Interviewer: The target is an ApaG domain-containing protein from Flavobacteriales: MCRTMLKKNTHIDNIKGIRISVKSKFKKPFLKKNKPLYLFSSSIVVYNFSNSNIQILSNYKCILEPFFKKNSILKFSSKPLLKPGKRVKIYLDHFLKSKAAIVNSYFSMISLNNSKKFKAYIPPIKLTHPEILN

The starting antibody Fv is: VH: QVQLVQSGAEVKKPGASVKVSCKASGYISPNPSLHWVRQAPGQGLEWMGETSHNLNLTTYNEKFKGKATMTRDTSTSTAYMELSSLRSEDTAVYYCTIHLYGLDDEFYWGQGTLVTVSS VL: DIVMTQTPLSLSVTPGQPASISCRSSQSLLYPDGESYLEWYLQKPGQSPKLLIYKASERYSGVPDRFSGSGSGTGFTLKISRVEAEDVGVYYCFQSYDLPPTFGGGTKLEIK

The predicted pose of the binder on its target:
Amino acid sequence: MCRTMLKKNTHIDNIKGIRISVKSKFKKPFLKKNKPLYLFSSSIVVYNFSNSNIQILSNYKCILEPFFKKNSILKFSSKPLLKPGKRVKIYLDHFLKSKAAIVNSYFSMISLNNSKKFKAYIPPIKLTHPEILN
Amino acid sequence: QVQLVQSGAEVKKPGASVKVSCKASGYISPNPSLHWVRQAPGQGLEWMGETSHNLNLTTYNEKFKGKATMTRDTSTSTAYMELSSLRSEDTAVYYCTIHLYGLDDEFYWGQGTLVTVSS
Amino acid sequence: DIVMTQTPLSLSVTPGQPASISCRSSQSLLYPDGESYLEWYLQKPGQSPKLLIYKASERYSGVPDRFSGSGSGTGFTLKISRVEAEDVGVYYCFQSYDLPPTFGGGTKLEIK
């Protein structure tokens, strides 16, 4: 599911000039029904170096933990508009059952110049709890 | 066992303001994204706006721009909605609601806060 | 604004019989990601609304399987295969496709 989603060529073309950077950090632990949960946050910057107005529609993500995987979709009802030469910062929260994961994800987007939908892939995110030493 | 606990009922005179709080607790982000919805007596539901953590953005229904101000306090996981220049038609129950995109999709509603505006 | 029209306005059902509530939107709710962003809520007397169905057809956790949602585009249906006494209340459809998100006018379900 997780790797299949990211390895599938979708019918949505990549548009040149969309660049994405990501920073992540551990936020805090929780207990849910006597089990630990670990909250991470990713700060994602989307840069529009293209000549097109784009809207950001959804975030698709797959969290891969050692013995658990989960897909999720976050819809952006406001469909943020990102004009040529501009950038936007987006925050994503990740709840893990374990202290480490890989998050593979993309934004679904639309170019308003030609109404063409596309995927903008986020660099793979490695999440590691600070108590895990190198 | 996420809970949204809203402040208590309020009675206000026309022209006053009121500030409704919504405190989130449980396994939730300290800075939750949430929506405000109102329900006038005997009426349906009406979306008022959203504070989005993900976009760091507050979006208002045009009907409530200038009437409602939505803020949040990240240190207490509490959201606020202030209503200004109250009129009798602002009498309603006001709800906060959250959609969590965590391990499962989870939807929570506060218990509602009745605001009554009467002379 | 997207107008959400529910029919009927009220419904009186004998326990154990099926019920069907319709919701029509003034424009398509099919989001570019392929999902229809239509939710169904039940508000029991004196309570907050509770989610039954999201994305037109996905049953929320803990909701009995006698509830089902269907439809796409502009027409949506909530079905209850066998109505029980606990199902009494007002049912709302809700679109989150576009701003502002909007509710239908509600359908009151009563037991005969």

Designer: All structures and binding outcomes here are computed, not measured.

Interviewer: Numbering sequentially along the heavy chain (HC) and light chain (LC), what does HC asparagine 54 to arginine do?

Designer: Computed binding goes down sharply. HC Asn54 rests against target Leu74 and hydrogen-bonds to the backbone of target Tyr91. With arginine, no reliable pose emerges, suggesting that a long, charged side chain cannot fit so near the target backbone.

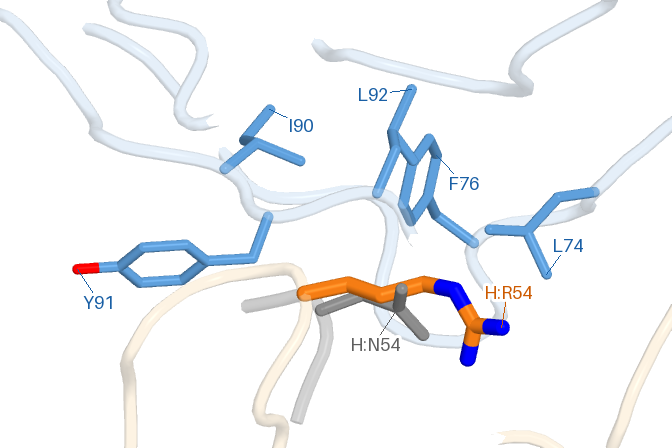
HC asparagine 54 to arginine, with the old side chain gray, the new one orange, and target residues, including Leu74 and Tyr91, blue. Only one of the repeated predictions is pictured each time, with dashes for its possible hydrogen bonds; the discussion ignores those that don't recur across predictions.

Interviewer: And LC proline 32 to lysine?

Designer: The modelled interaction gets much weaker, and the binder's placement becomes uncertain. The proline lies against target Leu57 and Lys117. Lysine may loosen the loop or repel Lys117.

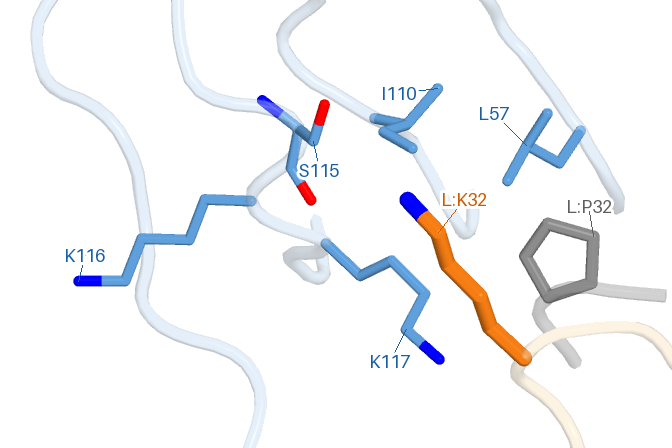
LC proline 32 to lysine, overlaid on the earlier pose near target Leu57 and Lys117.

Interviewer: What about LC tyrosine 37 to asparagine?

Designer: The modelled interface improves, and this becomes the working design. Tyrosine packs against target Lys75, whereas asparagine only grazes it, and LC Glu35 gains a salt bridge to that lysine. The smaller residue probably lets the charges pair, outweighing contacts lost elsewhere.

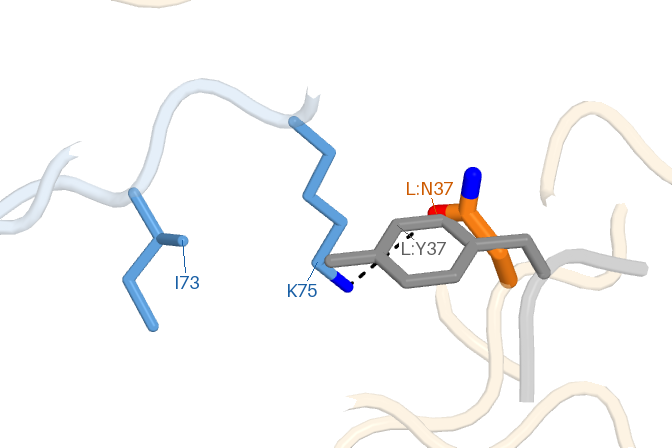
LC tyrosine 37 to asparagine, beside target Ile73 and Lys75.

Interviewer: From there, how do HC asparagine 54 to leucine and LC proline 101 to threonine fare together?

Designer: This variant is expected to be a far weaker binder, with no dependable pose. Leucine cannot make asparagine's side-chain hydrogen bond to target Tyr91. The proline hardly meets target Ser77 but may shape its loop, so either replacement could be responsible.

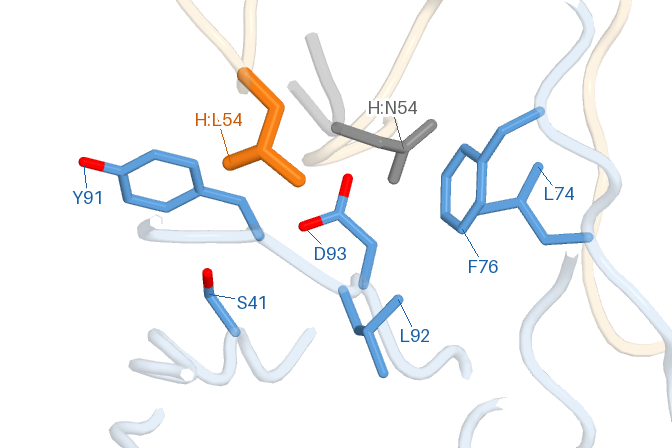
HC asparagine 54 to leucine, overlaid on the earlier pose near target Leu74 and Tyr91.

Interviewer: And HC leucine 55 to tyrosine with HC glycine 102 to leucine?

Designer: Computed binding drops steeply, leaving the pose unresolved. HC Leu55 nestles among target Phe76, Pro80 and Ile90, a nonpolar patch where tyrosine may be too large. Adding bulk at HC Gly102, near target Lys70, could also contribute.

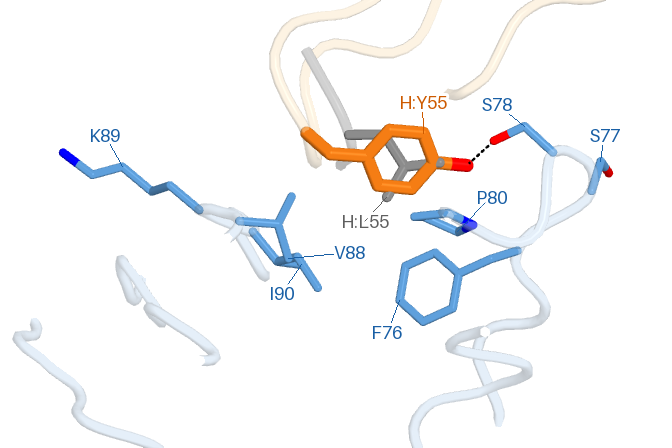
HC leucine 55 to tyrosine, among target Phe76, Pro80 and Ile90.

Interviewer: What happens with LC leucine 99 to phenylalanine?

Designer: It is expected to reduce affinity. Leucine touches target Ser77 and Ser78; phenylalanine keeps only Ser78, and LC Ser96 loses its backbone hydrogen bond to Ser77. The rigid ring seems to fit this target loop less well.

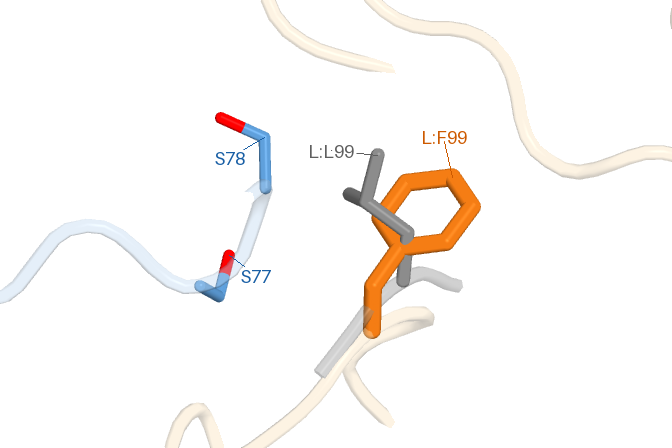
LC leucine 99 to phenylalanine, beside target Ser77 and Ser78.

Interviewer: How about HC leucine 103 to alanine plus LC tyrosine 97 to serine?

Designer: The modelled interface deteriorates badly. Alanine makes a backbone hydrogen bond to target Lys70 but gives up leucine's packing against target Leu37, Phe68, Phe95 and Lys97. Serine keeps the backbone bond to target Lys79 without tyrosine's packing. Lost nonpolar contact is the likely cause, though the two effects cannot be separated.

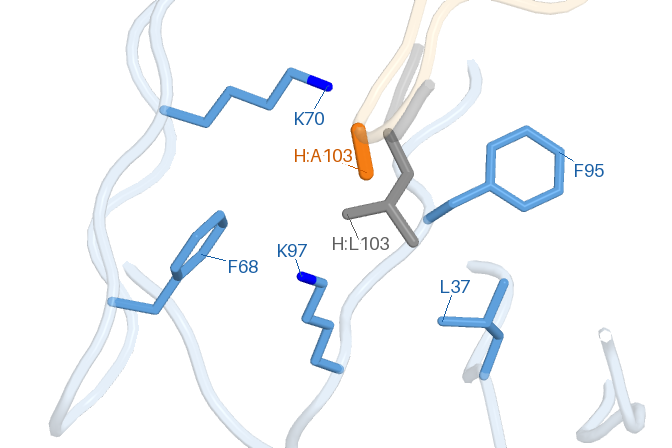
HC leucine 103 to alanine, near target Leu37, Phe68 and Phe95.

Interviewer: And HC histidine 53 to phenylalanine with HC glutamate 106 to aspartate?

Designer: Computed binding falls a long way, and no trustworthy pose remains. The histidine leans on target Tyr91, while the glutamate forms a salt bridge with target Lys32. Aspartate may be too short for that bridge, or phenylalanine may lack a useful polar group.

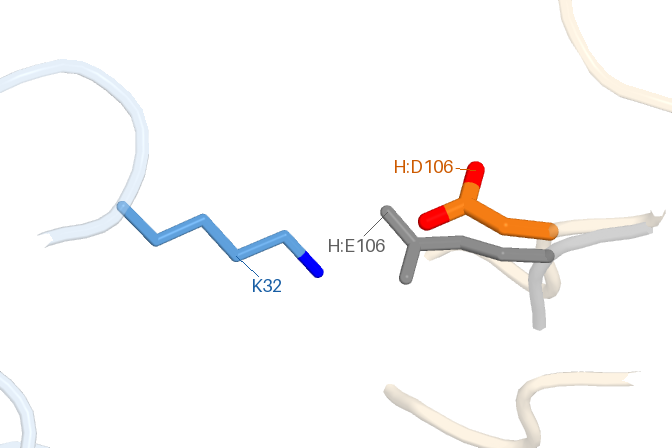
HC glutamate 106 to aspartate, overlaid on the earlier pose near target Lys32.

Interviewer: What does LC tyrosine 31 to valine do?

Designer: It makes the modelled interaction much weaker, with no settled pose. The tyrosine ring spans target Leu57, Ser58 and Lys75, a surface that short, branched valine probably cannot cover.

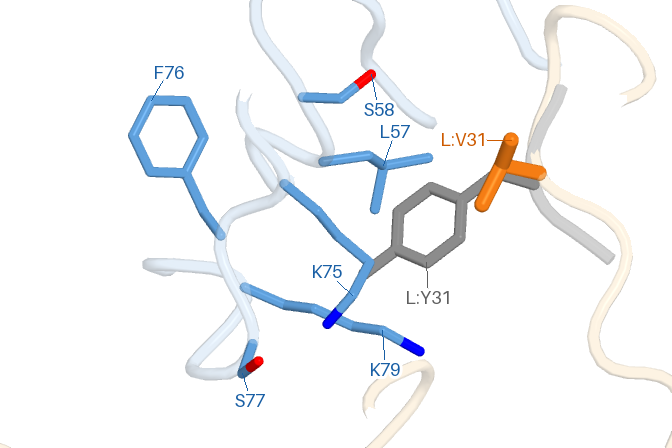
LC tyrosine 31 to valine, near target Leu57, Ser58 and Lys75.

Interviewer: Suppose LC tyrosine 31 to valine comes with LC leucine 99 to arginine?

Designer: Again, a far weaker binder is expected, and its placement is unclear. Valine alone does comparable damage, so this says little about arginine in leucine's place beside target Ser77 and Ser78, except that it offers no rescue.

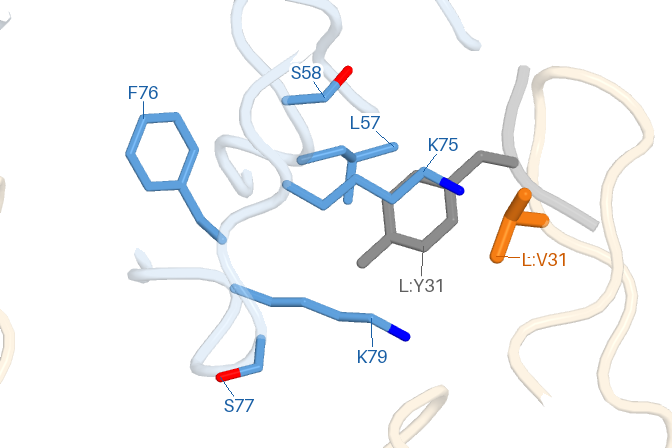
LC tyrosine 31 to valine in the paired variant, near target Leu57, Ser58 and Lys75.

Interviewer: And LC tyrosine 97 to phenylalanine?

Designer: Computed binding stays about level, so the working design keeps tyrosine. Both residues pack against target Lys79 and bond to it through their backbone, suggesting that the hydroxyl is dispensable.

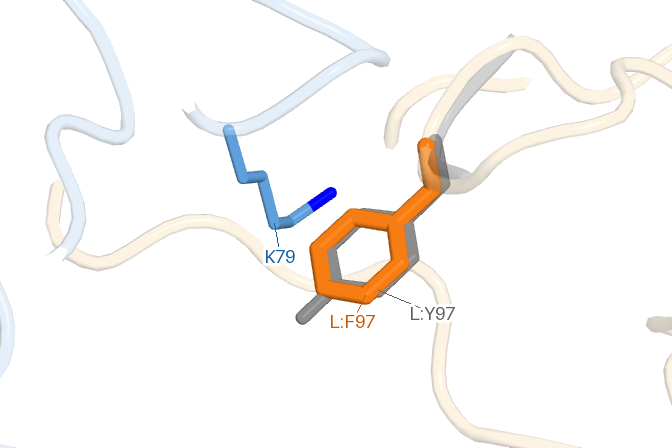
LC tyrosine 97 to phenylalanine, beside target Lys79.

Interviewer: What about HC isoleucine 28 to aspartate?

Designer: Expected affinity is essentially unchanged, and isoleucine stays. Packing against target Phe30 gives way to a salt bridge and a backbone hydrogen bond with target Lys28, apparently an even trade.

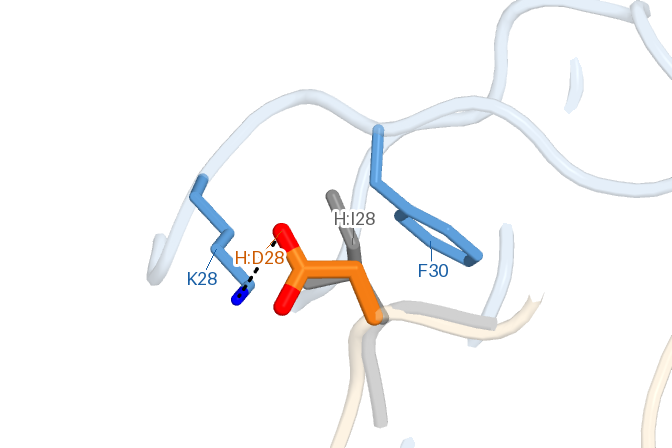
HC isoleucine 28 to aspartate, near target Lys28 and Phe30.

Interviewer: How does HC leucine 55 to valine fare?

Designer: The modelled interface deteriorates severely, leaving no convincing pose. Valine is nonpolar too, but probably falls short of target Phe76, Pro80 and Ile90. That patch appears sensitive to side-chain length and shape.

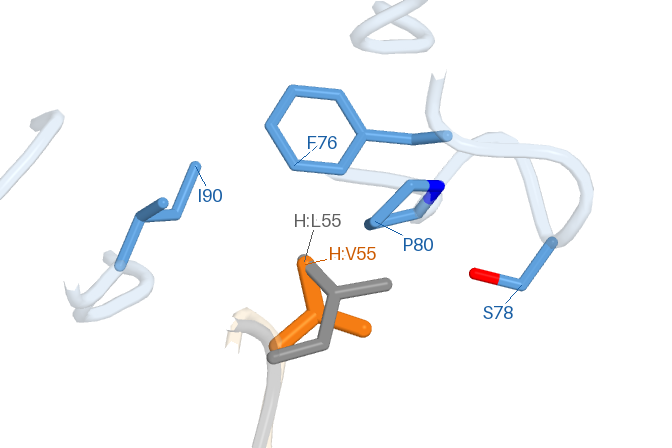
HC leucine 55 to valine, among target Phe76, Pro80 and Ile90.

Interviewer: And HC histidine 53 to tyrosine?

Designer: The modelled interaction holds roughly steady, so histidine remains. Tyrosine preserves the contact with target Tyr91 and adds hydrogen bonds to target Ser41 and Asp93. These may only repay the cost of displacing water.

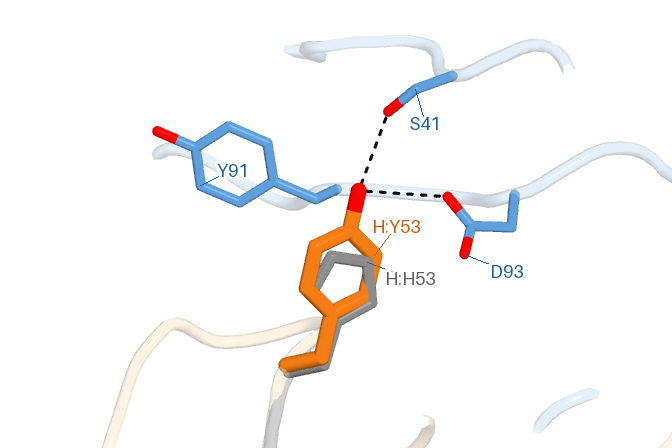
HC histidine 53 to tyrosine, near target Ser41, Tyr91 and Asp93.

Interviewer: What about HC glycine 102 to glutamate with LC aspartate 98 to asparagine?

Designer: The pair is expected to enhance affinity, and both join the working design. Where glycine only brushes target Lys70, glutamate packs against target Phe95, although it sits near the like charge of target Asp93. Asparagine turns a salt bridge with target Lys79 into a hydrogen bond.

Nearby, HC Asp104 gains a salt bridge to target Lys70 and HC Tyr101 reaches target Ser72, while HC Leu103 leaves target Leu37 and Lys97. LC Tyr31 also bonds to the backbone of target Phe76. This rearrangement may explain the gain, but neither replacement can be credited alone.

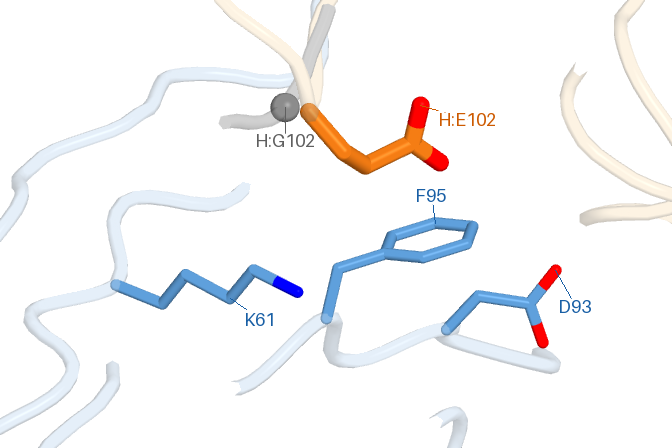
HC glycine 102 to glutamate, near target Lys61, Asp93 and Phe95.

Interviewer: And HC glutamate 106 to glycine with LC aspartate 33 to tryptophan?

Designer: Computed binding goes down greatly. Glycine gives up the salt bridge to target Lys32, and tryptophan contacts target Tyr60, Asn71 and Ser72 where aspartate touches Ile73. The pose shifts: HC Asp105 takes over Lys32, but HC Asp104 loses target Lys70. The new contacts apparently do not compensate, and either replacement could drive the shift.

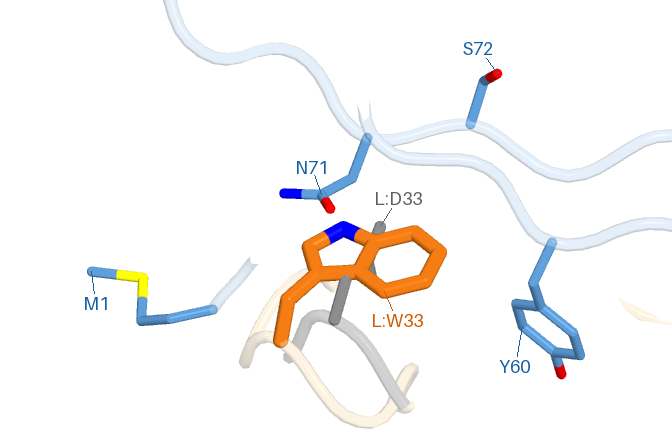
LC aspartate 33 to tryptophan near target Tyr60, Asn71 and Ser72, with the old binder overlaid on the new pose.

Interviewer: Which design comes out best overall?

Designer: The one carrying LC tyrosine 37 to asparagine, HC glycine 102 to glutamate and LC aspartate 98 to asparagine. Its interface is confidently modelled, and it is expected to be a stronger binder than the start: VH: QVQLVQSGAEVKKPGASVKVSCKASGYISPNPSLHWVRQAPGQGLEWMGETSHNLNLTTYNEKFKGKATMTRDTSTSTAYMELSSLRSEDTAVYYCTIHLYELDDEFYWGQGTLVTVSS VL: DIVMTQTPLSLSVTPGQPASISCRSSQSLLYPDGESNLEWYLQKPGQSPKLLIYKASERYSGVPDRFSGSGSGTGFTLKISRVEAEDVGVYYCFQSYNLPPTFGGGTKLEIK

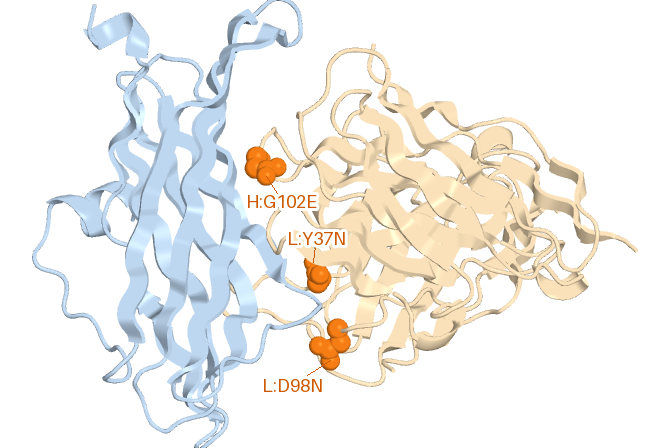
The whole final complex, with the target pale blue, the binder pale orange, and side chains that differ from the start as orange spheres.

Interviewer: So what does this target want from a binder?

Designer: The predictions favor acidic side chains that reach its lysines: LC Glu35 for target Lys75, HC Asp104 for Lys70 and HC Glu106 for Lys32. They also favor asparagine at HC 54 against the target backbone, leucine at HC 55 and 103 on nonpolar patches, and tyrosine at LC 31. Along the target loop from Ser77 to Lys79, they favor leucine at LC 99 and accept tyrosine or phenylalanine at LC 97. Asparagine suits LC 37, and HC Glu102 with LC Asn98 helps as a pair.

HC 28 and 53 allow some variation. The predictions argue against shortening HC Leu55 or LC Tyr31, placing long positive side chains at HC 54 or LC 32, and putting a bulky ring at LC 99.